The target is an XRE family transcriptional regulator from Polyangiaceae, possibly just one domain of the full protein. Its site was mostly helical, with hydrophobic side chains bordered by charged and polar ones, and was addressed with an 88-residue minibinder. The binding labels given here rest on scoring the interfaces of predicted structures, so neither structures nor outcomes were measured.

Target sequence: MPRRTEPEPHCAKVGARLRELRVERGLSLSALADATGLSKGHLSSFERGLVALNAISLVTLARGLGMSPLYLLTFPHEDERAHVAELLRKLPDRDVTKLRQELTKEAGRK

Starting binder: SSVSRLAKEAERDFRKLLDKFGIDEEDFLSRYKDFKKAIKKQGEYLSFEDAIFLYVVQVFNEKGIDSLKDLSEFALEFFFFLLFFDVD

Backbone model:
Amino acid sequence: MPRRTEPEPHCAKVGARLRELRVERGLSLSALADATGLSKGHLSSFERGLVALNAISLVTLARGLGMSPLYLLTFPHEDERAHVAELLRKLPDRDVTKLRQELTKEAGRK
Amino acid sequence: SSVSRLAKEAERDFRKLLDKFGIDEEDFLSRYKDFKKAIKKQGEYLSFEDAIFLYVVQVFNEKGIDSLKDLSEFALEFFFFLLFFDVD
């Protein structure tokens, strides 16, 4: 993959998000590399926004982080809807299901 | 109510996004239901968030859309829409 000479703005945001979530999980670059089979240098380039992530890489990274790849593409510090997604990320699946049922019920009344 | 207003906003915003990509709403949602049923029939568990991501990626691949920025926006808006509208 060709390396960018400077970060594209969206790539930089995804890279920063990857680093944020990796640090949250307490993982070094080496630990994430081991968990994903990706090179440490490649991961460093992703985090700096120098190489664009594709869907396969997102799934691979998300599995190494133990979360949905959706959360690598949401930026809770910039977007209120992404902030809602972030709050739900920290809940057990059962609680997310219960909340959705409550919201759907409230929204679906005439 | 505040929930009803947010739901209407989510629905409107999501419909605009579907129109932007030339995606028919009824077809998109019907195929989403089929996607989830197929995964469940295989005995696989798929979280709410994983189902959204994987399905949107599938749709983008079919339409030849490879923009990560568009994927980010679409997946988040579909996620938000699905908080208020059950398509099961």

The binder initially met the target mainly through helices 3 and 4, with further contacts from helix 1 and the loops. Each replacement was made in the best design so far, called the reference, and compared with it.

Round 1 tested F85->N in the loop after binder helix 4, where the phenylalanine only grazed target T104. The modelled interface improved, and this design became the reference. N85 lay against target R109 and hydrogen-bonded to it. Binder E11 also gained a salt bridge with R109, while binder D86 gained one with target R100 and a backbone hydrogen bond to T104. A small amide probably suited this polar edge better than an underused aromatic ring.

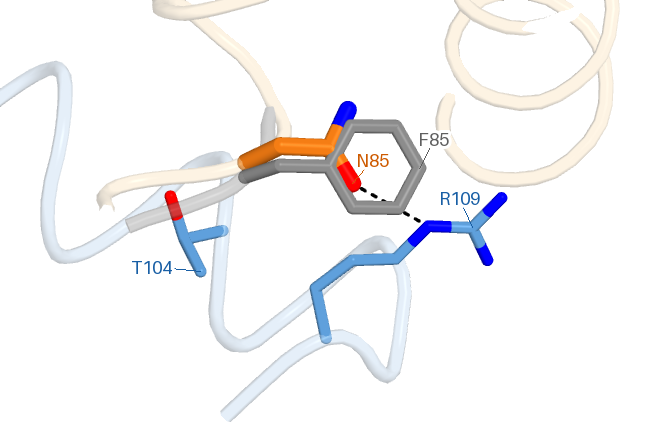
F85->N beside target T104 and R109, with the old side chain gray, the new one orange and target residues blue. Here and below, any dashes link polar atoms that lie close in one sampled model; some don't hold up in repeat predictions, and the text doesn't count them.

In round 2, E9->K reversed a charge on helix 1 that had been in marginal contact with target R81. The modelled interface deteriorated. K9 found no stable partner, and binder F80 lost contact with target V84. A positive charge near the arginine may have been less welcome than a negative one.

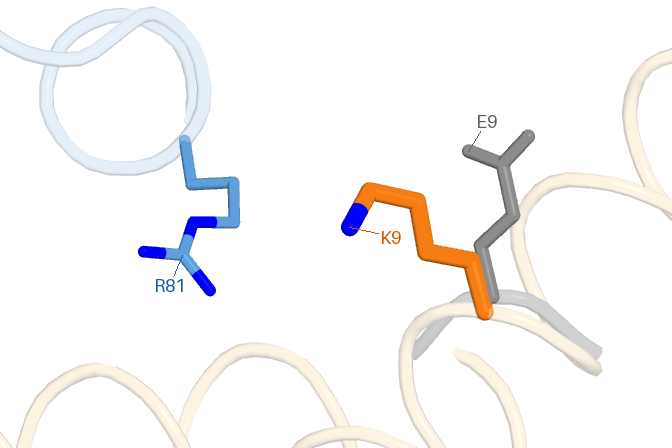
E9->K with target R81.

Round 3 brought K69->H to helix 4, where the lysine rested against target H10. The result was a large deterioration in the modelled interface. H69 still touched H10, but the hydrogen bond from binder S72 to that histidine disappeared, with S72 bonding to the backbone of target L73 instead. The shorter, stiffer ring may have disturbed the local fit.

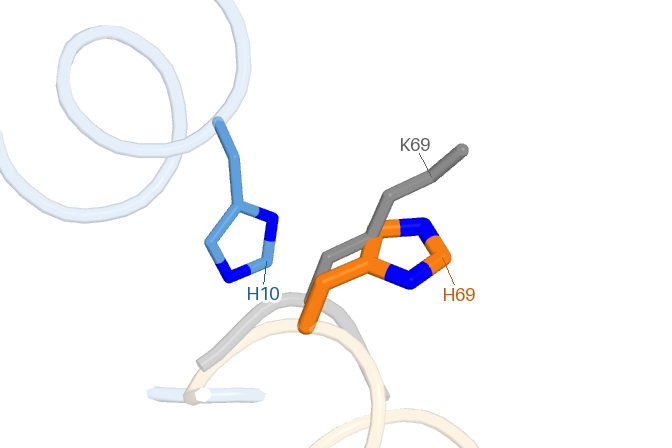
K69->H with target H10.

The binder's first residue, which just brushed target E106, was changed in round 4 by S1->R. The modelled interface deteriorated sharply. R1 made no lasting contact, so the nearby glutamate gave it no salt bridge. The contacts did not explain the size of the loss.

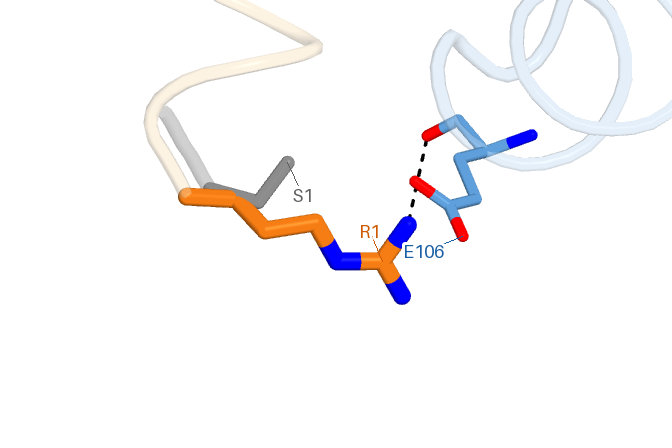
S1->R with target E106.

Round 5 added a hydroxyl with F79->Y, on a helix 4 ring that sat against target L70, A85 and L88. This made the modelled interface deteriorate. Y79 kept L70 and A85 but lost L88, suggesting that the hydrophobic patch fitted a plain phenyl ring better than one with a polar tip.

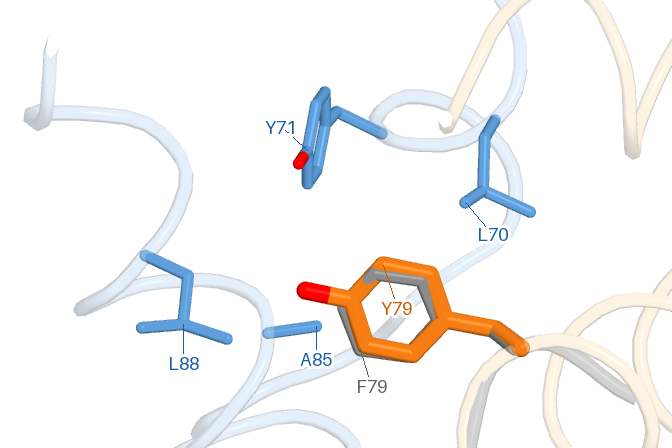
F79->Y among target L70, Y71, A85 and L88.

With K69->S, round 6 returned to the lysine lying against target H10. The modelled interface deteriorated. S69 also touched H10, so, as with histidine, contact alone was not enough. Lysine's length or charge may have mattered, although the contacts did not show how.

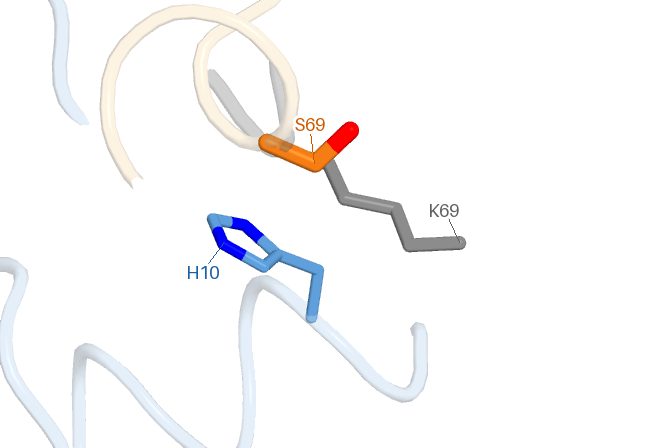
K69->S with target H10.

Round 7 lengthened the binder's C-terminal residue, which had only a glancing contact with target R100, through D88->E. The modelled interface was essentially unchanged, and the reference stayed. E88 had no consistent partner, as might be expected of a loosely engaged chain end.

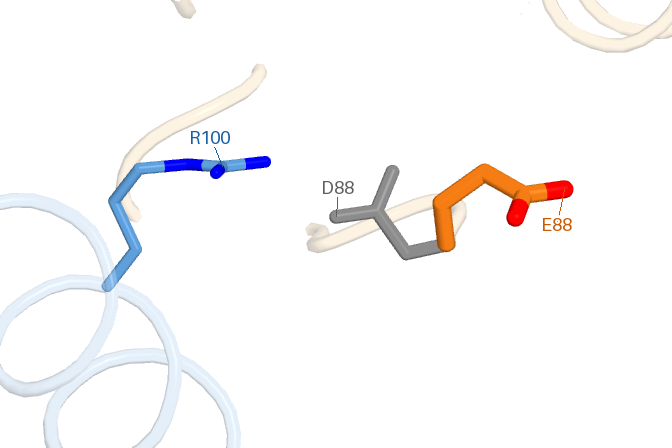
D88->E with target R100.

In round 8, A7->N altered a helix 1 alanine that lightly touched target A107 and R109. A marked deterioration of the modelled interface followed, and the binder shifted its pose. N7 held no steady contact, binder V3 left target E106 and A107, and the salt bridge from binder E11 to target R109 broke. New contacts elsewhere, including a salt bridge from binder D50 to target R63, did not compensate. There was probably too little room for the larger, polar side chain.

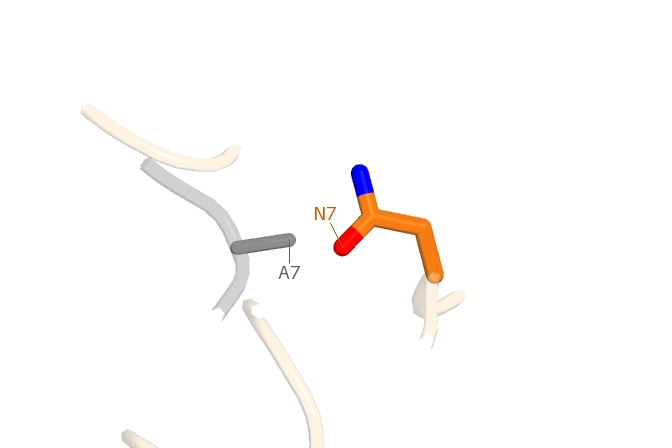
A7->N with the old binder laid onto the new pose and no target residue close enough to be drawn.

Round 9 tried F79->I at the ring that contacted target L70, A85 and L88. The modelled interface deteriorated severely. I79 scarcely reached the leucines, and binder L68 and S72 both lost their contacts with target H10. Together with the tyrosine result, this suggested that the patch needed both the reach of a ring and a fully nonpolar surface.

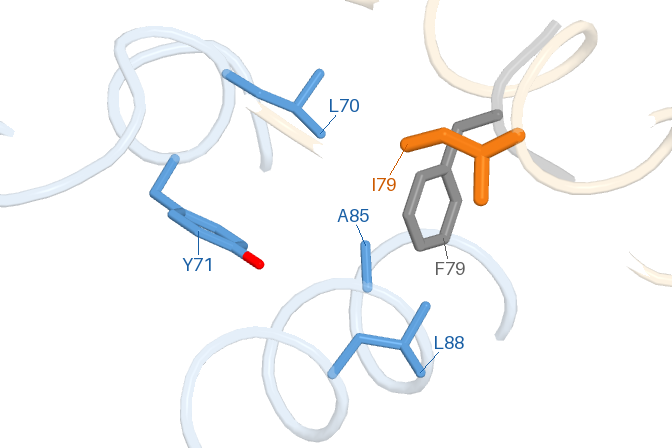
F79->I among target L70, Y71, A85 and L88.

L83->F, in round 10, enlarged a helix 4 leucine in loose contact with target V84, L88, R100, L103 and T104. Here the modelled interface deteriorated greatly. F83 pressed against target L88, L99, R100 and L103 and made a backbone hydrogen bond to T104. However, binder L76, F79 and F84 lost their respective contacts with target R81, A85 and A107. The ring seemed to gain its own contacts at the expense of the rest of the helix.

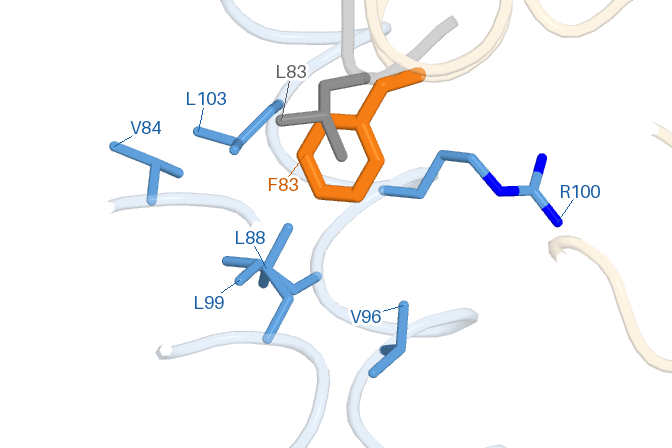
L83->F among target V84, L88, V96, L99, R100 and L103.

Round 11 made F48->I on helix 3, where the ring lay against target V96 and R100. The modelled interface held about level, and the replacement was not kept. I48 retained R100 but not V96, while binder F53 gained target A55 and binder D86 lost target T104. An aromatic ring was apparently not essential here.

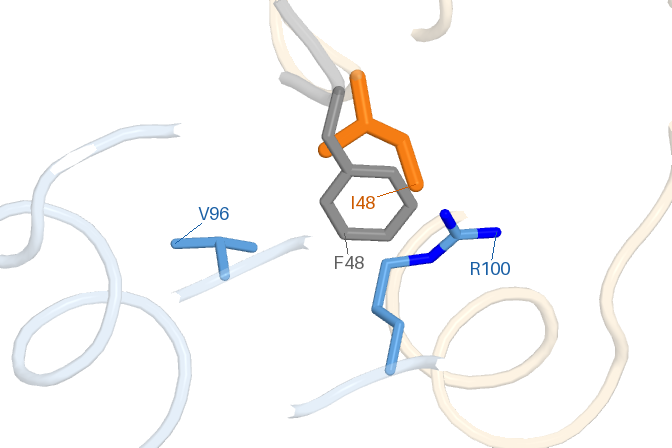
F48->I with target V96 and R100.

In round 12, N85->W replaced the asparagine that touched and hydrogen-bonded to target R109. The modelled interface deteriorated substantially. W85 lay against R109 without the hydrogen bond, and binder D86 lost its bonds to target R100 and T104. Those bonds had also been absent with phenylalanine at position 85, so a bulky ring probably kept the loop from settling.

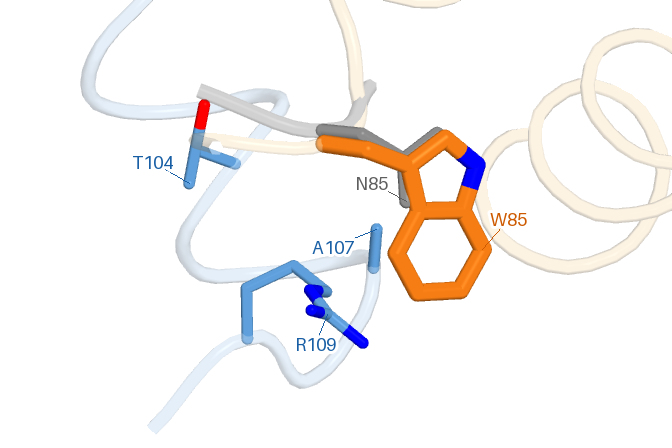
N85->W with target T104, A107 and R109.

Round 13 reversed a helix 1 charge with K8->D, at a lysine on the fringe of target R109. There was no appreciable change in the modelled interface, so the reference stood. D8 formed a salt bridge with R109, but binder N85 no longer nestled against that arginine. One interaction may simply have been traded for another.

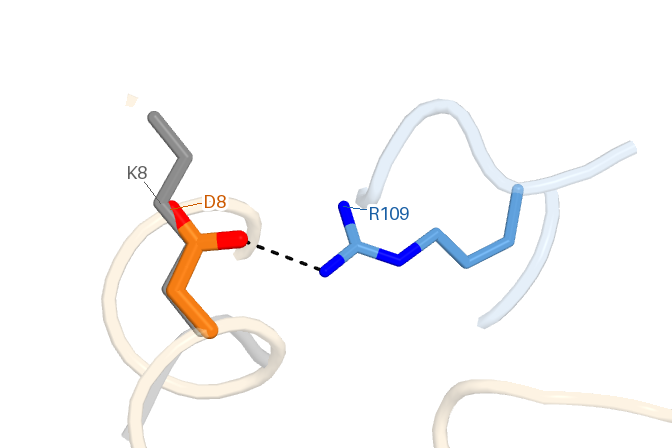
K8->D with target R109.

Round 14 introduced E49->P in helix 3. The glutamate had contacted target L70 and Y71 and hydrogen-bonded to Y71, while sitting near the like charge of target D93. The modelled interface improved, and the design was carried forward as the reference. P49 fitted against target S68, L70 and Y71, binder D50 gained contact with S68, and binder L83 settled against target L88 and R100. Relief of charge repulsion and the fit of a compact nonpolar ring probably outweighed the lost hydrogen bond, although this replacement could not separate the two effects.

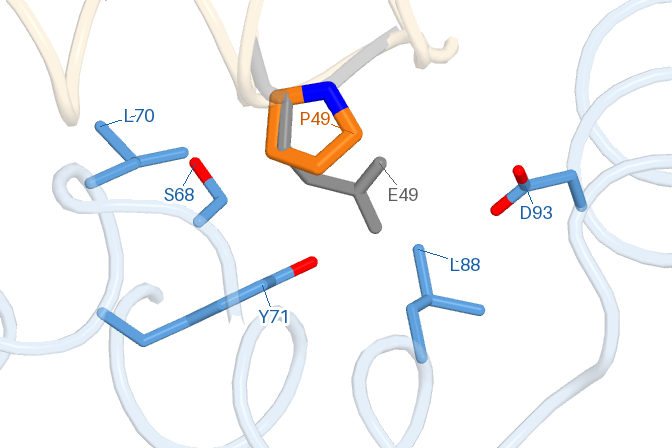
E49->P among target S68, L70, Y71, L88 and D93.

In round 15, L82->G removed a helix 4 side chain that only skimmed target R100. The modelled interface stayed much the same, and the leucine was retained. G82 made a backbone hydrogen bond to R100, and binder D88 took over from D86 as that arginine's salt bridge partner. The leucine side chain seemed to contribute little directly.

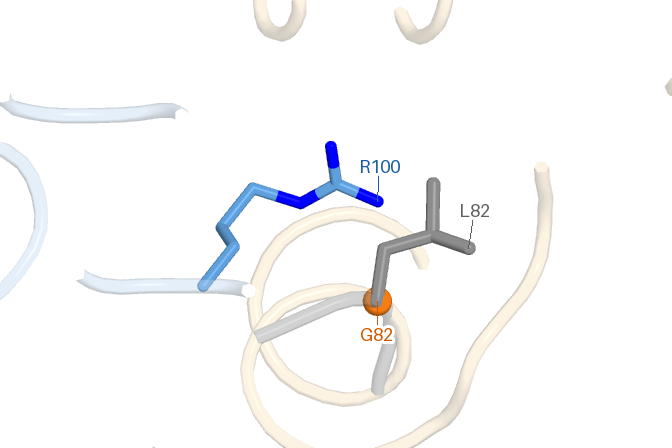
L82->G with target R100.

Round 16 applied S4->K to a helix 1 serine in faint contact with target A107. The modelled interface neither improved nor deteriorated noticeably, leaving the reference in place. K4 rested on A107 and binder V3 gained target L103, but binder L83 lost target R100. These small shifts may have cancelled out.

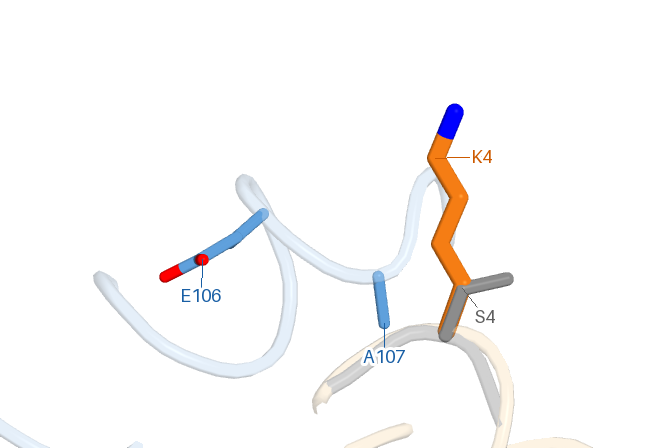
S4->K with target E106 and A107.

Round 17 tested L83->Y, with the leucine now seated against target L88 and R100. The modelled interface deteriorated steeply. Y83 kept those partners, added target L103 and hydrogen-bonded to the R100 backbone. As with phenylalanine, though, binder L76 lost target R81 and binder F84 lost target A107, and the hydrogen bond from binder Y45 to target D93 also broke. Both rings were probably too bulky for helix 4 to keep its seating.

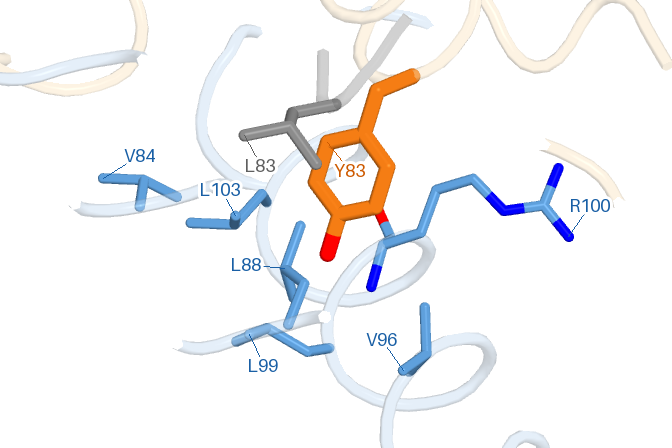
L83->Y among target V84, L88, V96, L99, R100 and L103.

In round 18, L82->K put a positive charge on the position that lightly touched target R100. A deterioration in the modelled interface resulted. K82 remained at the margin of R100, and binder D86 lost its close fit against target T104. Since glycine had been tolerated, the likelier cause was a lysine next to an arginine, rather than the missing leucine.

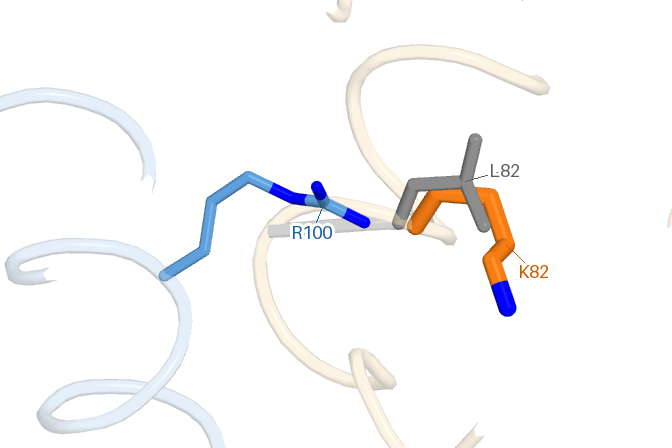
L82->K with target R100.

Round 19 made S2->K at the start of helix 1, where the serine had no regular target contact. The modelled interface was about as before, and the replacement was set aside. K2 had no partner either, which probably explained the indifference.

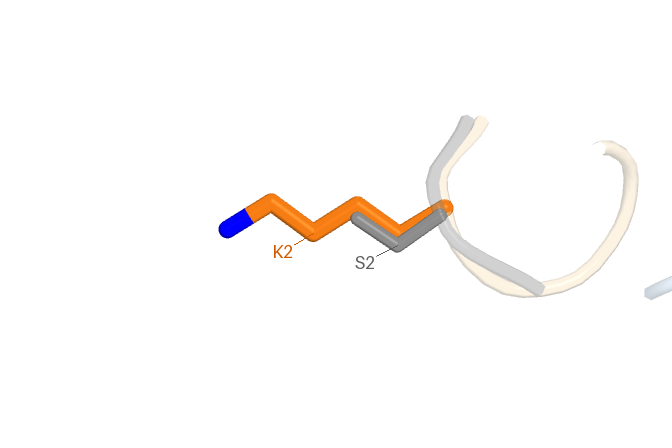
S2->K, with no target residue close enough to be drawn.

The best design overall was the reference from round 14, carrying F85->N/E49->P. Its modelled interface was confidently predicted and improved on that of the starting binder.

Final binder: SSVSRLAKEAERDFRKLLDKFGIDEEDFLSRYKDFKKAIKKQGEYLSFPDAIFLYVVQVFNEKGIDSLKDLSEFALEFFFFLLFNDVD

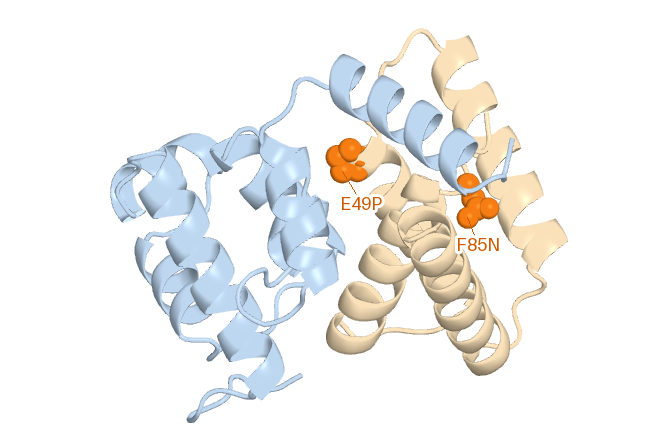
The whole final complex, with the target pale blue, the binder pale orange and the side chains that differ from the start as orange spheres.

The predictions favored a hydrophobic center with closely matched side chain sizes. Binder F79 suited target L70, A85 and L88 better than tyrosine or isoleucine did, and leucine at binder position 83 suited target L88 and R100 far better than an aromatic ring. Binder F53, L68, L71, L76, F80 and F84 supplied much of the remaining nonpolar contact, though they were never varied. Against target S68, L70 and Y71, proline at binder position 49 was preferred to a glutamate that sat close to target D93.

At the edges, the predictions favored a small polar residue at binder position 85, alanine at 7, serine at 1, and lysine at 69 beside target H10. Binder acids paired with the target's arginines: E11 with R109, D13 and E77 with R81, and D86 with R100. The choices to avoid were lysine at binder positions 9 and 82, near those arginines, arginine at 1, asparagine at 7 and bulky rings at 83 and 85. Binder positions 2, 4, 8, 48 and 88 tolerated the replacements tried without benefiting, and a new contact did little for predicted binding when it displaced existing ones.